# Designing a minibinder against a predicted acyltransferase

How can a small protein grip a surface that mixes greasy side chains, charged groups and exposed backbone? Burying the greasy parts is favorable, but every polar group stripped of water needs a new partner. The target here, a predicted acyltransferase, poses this problem across a patch of strands and loops.

Target sequence: MSVFKSKKGSTKIDSLIGQGTTVRGDISFSGGLRIDGTVIGRVSASDPKSGTLVISEKARIEGSVQCSHLIHNGEIIGPIEVAQYVELQTKARIKGDLSYKTLEMHAGAMIQGKLLHLSNGKQEEIDPASVATVEE

Starting binder, 91 residues: SNDDFKKAARIVLLEDYGSDNYKISEPSAPVSSHIADDSVGKDELTAKVVTFKNEDGEEVTINTIFGLVGDDILFIHNYDGKFYILEAEKL

The two are predicted to dock like this:
């Protein structure tokens, strides 16, 4: 049986929204943001190429999400746009459409919506041979 | 059960593709995780919840991800902490 995960290195967290906190409004962040609480609004990285969002099991986001890397184990209701990499862990719940370039999904995660692969995020165009080809 | 996974696929074929004229494979051995670059992320896929009563009268709920891969329709059924993969080939 396959790869169980955890293939990213450490995630640096610069900001934390704690479990007892509810934010009603939009959040713009840079670097790493971990959410353990509730956000009703939009959560977006100010730099679309570098924001990492970590959503823990008890977290809830009701609105939209935009970032570069998402590690999700809580609940998101609304559209999600992730430019590079999404990991959906066992307790993740999503109601809405998910855009991604690479998706790692663990069994138990649940999605209701469309899964839109960003083939155009072929940023790998800069680097065409190294994406899916073994170099000599 | 395998019959339940096939029935969920047939429901999707009728609802989302308008036909049940497909040969449906046996489900794969269950897996606990799935890396998506080549099997989930190729085209637009749909994830939805399929609920039905099986032959035993039990209500079954399966979170399924499905879509076209080439000429076949891929189903990734997420049920009871496992993924089960089926394919439907148009007859």
């Amino acid at each position: 049986m396959s790869v169980f995960k955890s293939k990213k290195g450490s995630t640096k967290i610069d900001s934390l929204i704690g479990q007892g906190t509810t934010v009603r409004g939009d959040i713009s962040f840079s670097g790493g943001l971990r959410i353990d609480g509730t956000v009703i609004g939009r959560v977006s990285a100010s730099d679309p190429k570098s924001g990492t969002l970590v959503i823990s099991e008890k977290a809830r986001i009701e609105g939209s999400v935009q970032c570069s890397h998402l590690i999700h184990n809580g609940e998101i209701i609304g559209p999600i746009e992730v430019a590079q990499y999404v990991e959906l862990q066992t307790k993740a719940r999503i109601k809405g459409d998910l855009s991604y370039k690479t998706l790692e999904m663990h069994a138990g995660a649940m999605i209701q919506g469309k899964l839109l692969h960003l083939s155009n995020g072929k940023q790998e165009e800069i680097d065409p041979a190294s994406v899916a080809t073994v170099e000599e | 059960s395998n019959d339940d996974f096939k029935k969920a696929a047939r429901i999707v074929l009728l609802e989302d593709y308008g036909s049940d004229n497909y040969k449906i494979s046996e489900p794969s051995a269950p897996v606990s995780s799935h890396i998506a670059d080549d099997s989930v992320g190729k085209d637009e896929l749909t994830a939805k919840v399929v609920t039905f009563k099986n032959e035993d009268g039990e209500e079954v709920t399966i979170n399924t991800i499905f879509g076209l891969v080439g000429d076949d329709i891929l189903f990734i059924h997420n049920y009871d902490g496992k993924f089960y993969i089926l394919e439907a080939e148009k007859l």

All structures and outcomes here are computed predictions, with no binding measurements behind them. Each step makes one or two substitutions in the binder and compares the result with the incumbent, the best design so far.

## 1. A47L

What happens when leucine replaces binder A47, which rests against target I111 and shares a backbone hydrogen bond with G113?

The substitution is predicted to be strongly deleterious, and the model finds no convincing bound arrangement. Backbone pairing probably holds this part of strand 3 too close to the target for a larger side chain. The starting design remains the incumbent.

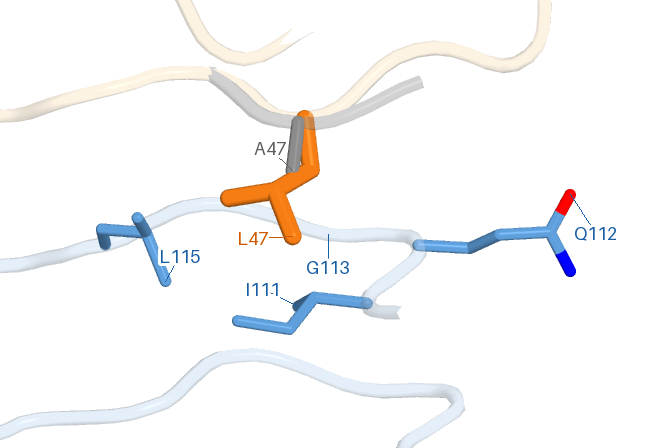
A47L laid onto the earlier pose, with the old side chain gray, the new one orange, and target I111, Q112, G113 and L115 blue. Each close-up shows one of several predicted models, with close polar atoms joined by dashes; the discussion ignores those that don't recur across predictions.

## 2. A36I

Binder A36, in strand 2, only grazes target L103. How does isoleucine fare here?

By the model, the variant is more likely to bind, and it becomes the incumbent. I36 nestles against target Y100 and L103 and pairs with the L103 backbone. The pose shifts, and binder D38 takes over from G41 in hydrogen bonding to target H117. Isoleucine plausibly covers a hydrophobic patch that alanine can hardly reach.

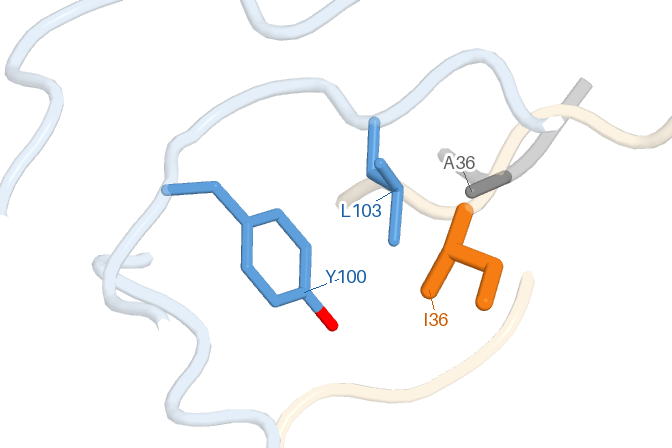
A36I beside target Y100 and L103.

## 3. H34V and I65S

Binder H34, in strand 2, pairs with the backbone of target M105, while binder I65, in strand 4, lies against M105 and L115. What if they become valine and serine?

Together they are predicted to be beneficial, and both are carried forward. The pose shifts, with V34 keeping the backbone bond and S65 only brushing target L115. Valine's preference for strands may help, or serine may relieve crowding, but their effects cannot be separated.

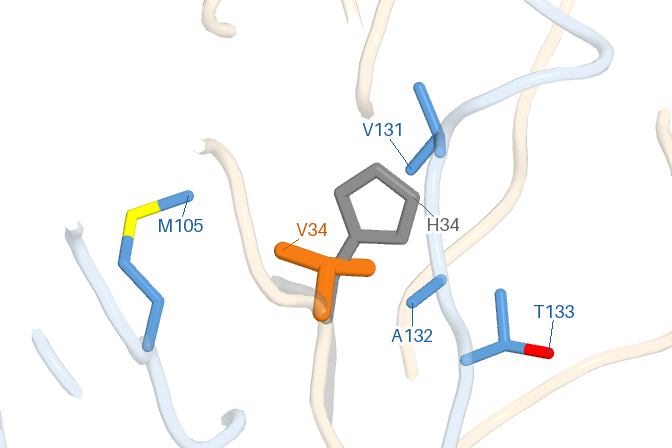
H34V, with the old binder laid onto the new pose, near target M105, V131, A132 and T133.

## 4. F83Y

In strand 6, binder F83 contacts target M105, H106 and A107. What does adding a hydroxyl do?

The predicted effect is neutral, so F83 stays. Tyrosine keeps those contacts and hydrogen bonds to the target H106 backbone, while binder D43 gains a backbone bond to target H117. The new bonds may only repay the cost of displacing water.

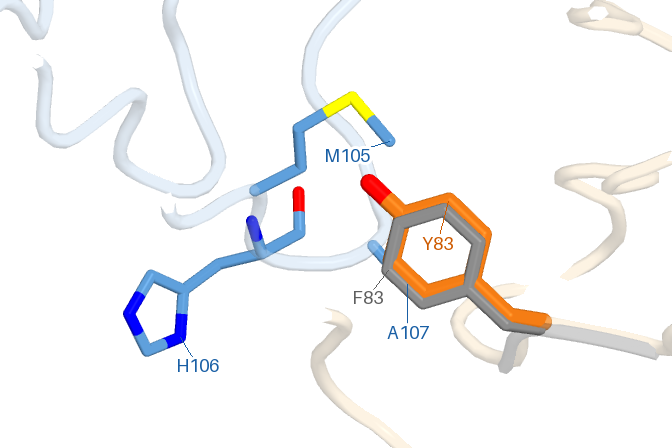
F83Y with target M105, H106 and A107.

## 5. D43M

How does methionine compare with binder D43, a loop residue that skims target L115, H117 and I126?

The model rates the two about equally, and the incumbent stands. M43 pairs with the backbone of target H117, and the backbone of binder D37 also bonds to that histidine. Such bonds need no particular side chain, which may explain the tolerance.

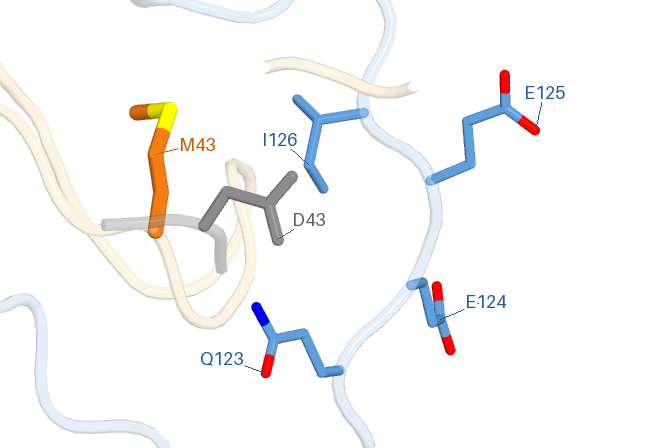
D43M near target Q123, E124, E125 and I126.

## 6. D37L

Binder D37 sits in a loop against target T102. What follows from making it leucine?

Binding becomes much less likely by the model, which cannot place the binder reliably. D37 is retained. Leucine has a similar shape but no charge, so polarity may matter to this loop, although the T102 contact alone does not explain so large an effect.

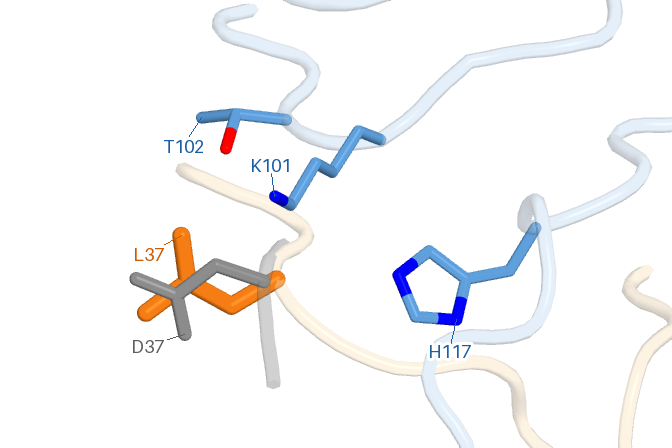
D37L with target K101, T102 and H117.

## 7. D43V

Binder D43 still makes only glancing contact with target L115, H117 and I126. How does the loop respond to valine?

This substitution is predicted to be strongly deleterious, yields no dependable complex, and is dropped. Since methionine is tolerated, loss of charge is an unlikely cause. Valine branches right beside the backbone and may disfavor the conformation this loop needs.

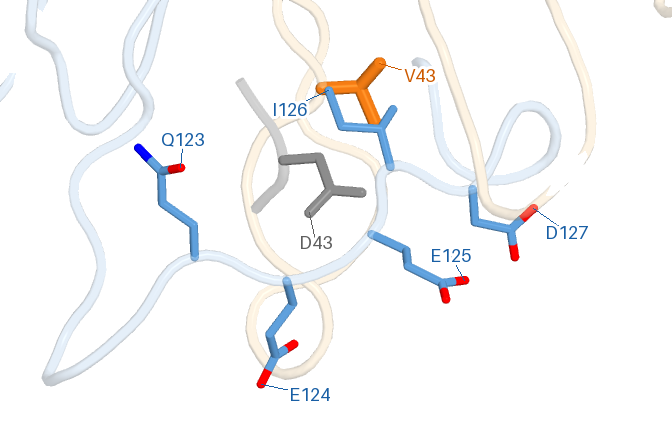
D43V laid onto the earlier pose, near target residues Q123 through D127.

## 8. S33G and D38N

Binder S33, in strand 2, touches target H106 and pairs with the V134 backbone. Binder D38, in a loop, contacts and hydrogen bonds to target H117. What do glycine and asparagine do in their places?

The pair is far less likely to bind, by the model, and neither substitution is kept. No trustworthy pose emerges. Glycine may loosen the strand, or asparagine may be a poorer partner for histidine; either or both could be responsible.

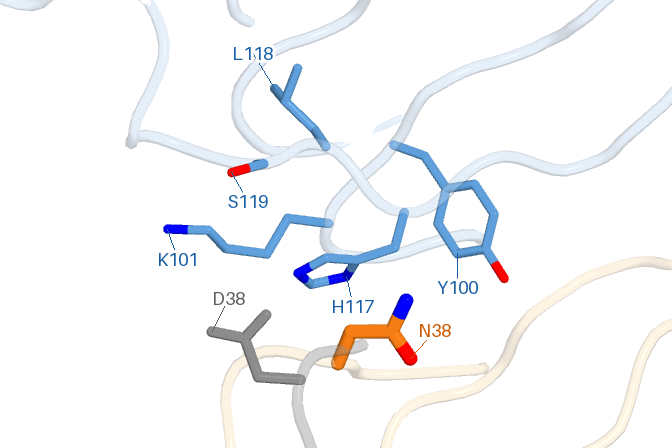
D38N among target Y100, K101, H117, L118 and S119.

## 9. E87W

Binder E87, in strand 6, leans on target P128. What is the effect of tryptophan there?

The prediction is neutral, and E87 remains. W87 touches the same proline, and binder D43 gains a backbone bond to target H117. Aromatic rings often stack well on proline, but this one seems to add little.

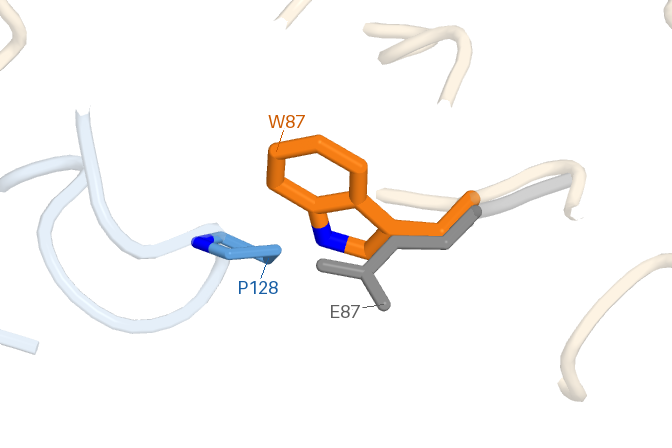
E87W next to target P128.

## 10. K42R

What if arginine replaces binder K42, a loop residue in faint contact with target H117, Q123 and I126?

Predicted binding is essentially unchanged, and the incumbent holds. R42 finds no lasting partner on the target, so the swap probably just trades one exposed positive charge for another.

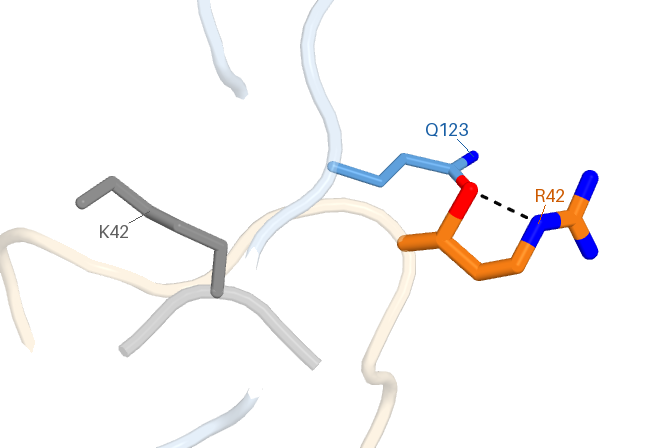
K42R, with the old binder laid onto the new pose, near target Q123.

## 11. N78R

From strand 5, binder N78 touches target A107 and hydrogen bonds to the backbone of G108 and A109. How does arginine do in this position?

The model finds it strongly deleterious and settles on no clear pose, so N78 stays. Asparagine's short amide appears well matched to this target loop, whereas arginine would probably overshoot the backbone groups and crowd them.

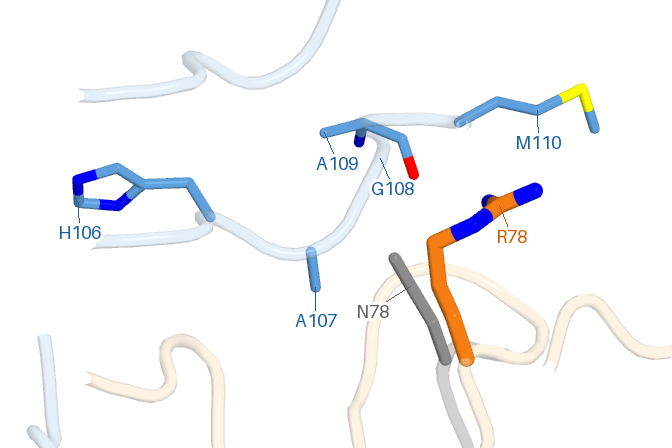
N78R beside target H106, A107, G108, A109 and M110.

## 12. S65Y

Binder S65 scarcely reaches target L115. What happens when it grows into tyrosine?

Modelled binding becomes far less likely, with no credible complex, and serine is kept. Earlier designs accommodate isoleucine here, so there is some room, but a long, rigid ring probably exceeds it.

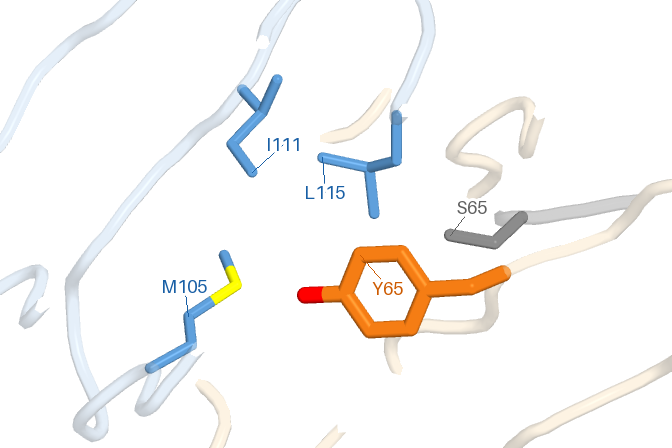
S65Y with target M105, I111 and L115.

## 13. S33R

Binder S33 lies against target H106 and shares a backbone bond with V134. What does arginine change?

The substitution is predicted to be beneficial and joins the incumbent. R33 preserves both interactions, rests on target V134 and forms a salt bridge with E104. Elsewhere, binder I35 meets target F4, and binder D43 pairs with the target H117 backbone. A long, positive side chain reaching the glutamate is a likely source of the gain.

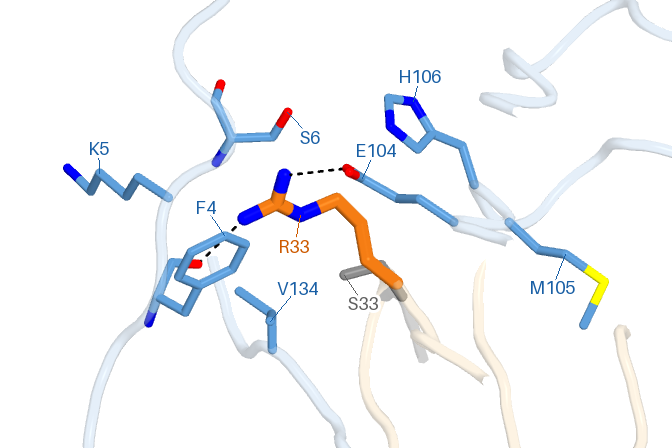
S33R among target F4, E104, H106, V134 and their neighbors.

## 14. N63M

In strand 4, binder N63 touches target M110 and hydrogen bonds to the I111 backbone. How does methionine compare?

It is predicted to be deleterious, so N63 remains. M63 keeps the M110 contact, but the hydrogen bond is gone. Binder V34, I35 and V49 also lose their packing against target M105, F4 and Q112, although binder R33 gains a salt bridge with target E136. Leaving a backbone group without its partner is the probable cost.

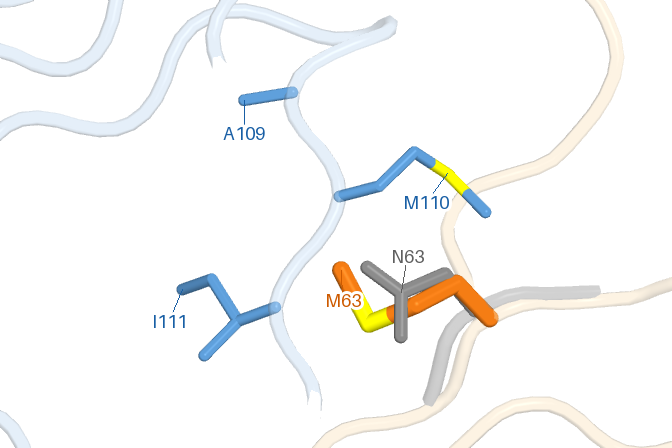
N63M beside target A109, M110 and I111.

## 15. V49N

Binder V49, in strand 3, contacts target M110 and Q112. What comes of a polar asparagine here?

The variant is about as likely to bind, by the model, and is not adopted. N49 only brushes those two residues, which suggests that packing at this position contributes little.

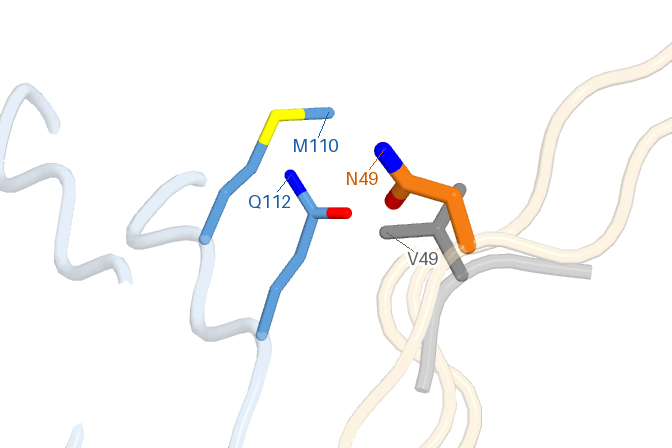
V49N with target M110 and Q112.

## 16. V31A

What does trimming to alanine do to binder V31, a loop residue resting on target T133?

The change is predicted to be neutral, and V31 stays. Alanine still reaches T133, binder S32 gains a hydrogen bond to the target V134 backbone, and binder I35 loses target F4. Valine's extra methyl groups seem dispensable.

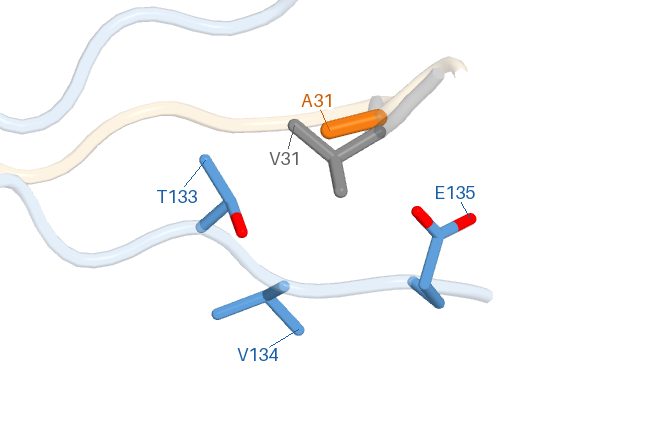
V31A near target T133, V134 and E135.

## 17. G41R and N63L

Binder G41, in a loop, grazes target I126, while binder N63 contacts target M110 and bonds to the I111 backbone. How do arginine and leucine fare together?

The prediction is strongly deleterious, and both are discarded. R41 makes no stable target contact, L63 touches M110 without the hydrogen bond, and binder D38 loses its packing and backbone bond with target H117. The missing amide probably hurts, as in step 14, but replacing a flexible glycine may also distort the loop.

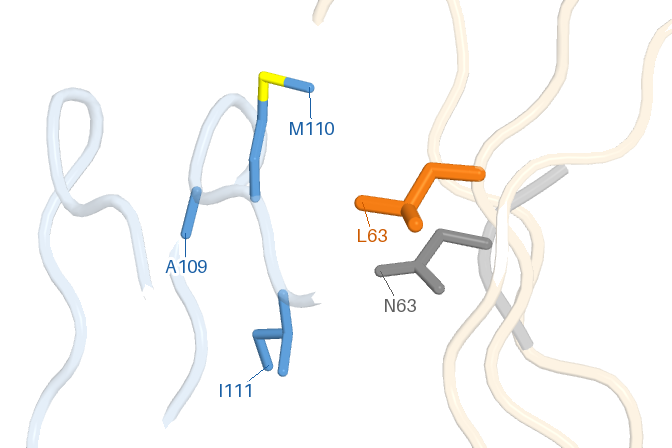
N63L with target A109, M110 and I111.

## 18. K42A

In the incumbent, binder K42 makes only slight contact with target H117. What if it is shortened to alanine?

The model makes this variant more likely to bind, and it becomes the incumbent. A42 lightly touches target Y100 and H117, while binder I35 loses target F4. These contacts do not explain the gain. Given the neutral result with arginine, the loop may simply settle better without a long, positive side chain.

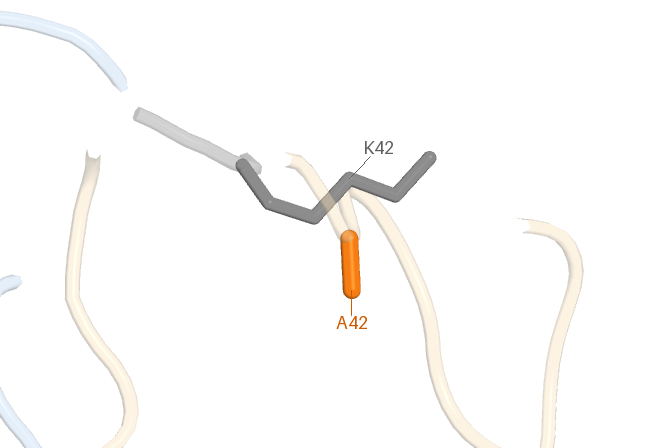
K42A, with no target residue close enough to be drawn.

## What this target wants from a binder

The best design overall comes from step 18 and carries S33R, H34V, A36I, K42A and I65S. By the model, it is far more likely to bind than the start, and its interface is predicted with confidence.

Final binder: SNDDFKKAARIVLLEDYGSDNYKISEPSAPVSRVIIDDSVGADELTAKVVTFKNEDGEEVTINTSFGLVGDDILFIHNYDGKFYILEAEKL

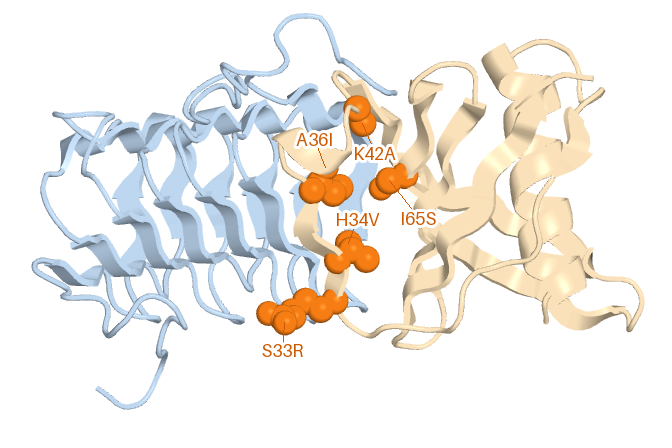
The final complex, with the target pale blue, the binder pale orange, and side chains that differ from the start as orange spheres.

The predictions favor an interface built on backbone pairing. Binder S32, V34 and I36 pair with target A107, M105 and L103, while binder D43, L45 and A47 pair with target H117, L115 and G113. On this frame, they favor a branched hydrophobic residue at binder position 36 for target Y100 and L103, an arginine at 33 for target E104, and an aromatic ring at 83 over target M105 to A107. Binder V34 and S65 are supported only as a pair.

Short polar side chains also appear to carry the interface. Binder N63 and N78 satisfy the target backbone at I111, G108 and A109, while binder D37 and D38 meet target T102 and H117. Nearby, alanine is preferred to lysine at binder position 42.

The predictions argue against leucine-sized bulk at binder position 47, a large ring at 65, valine at 43, arginine at 78, and hydrophobic replacements at 37 or 63. Positions 31, 49 and 87 tolerate the substitutions tried, with no predicted gain.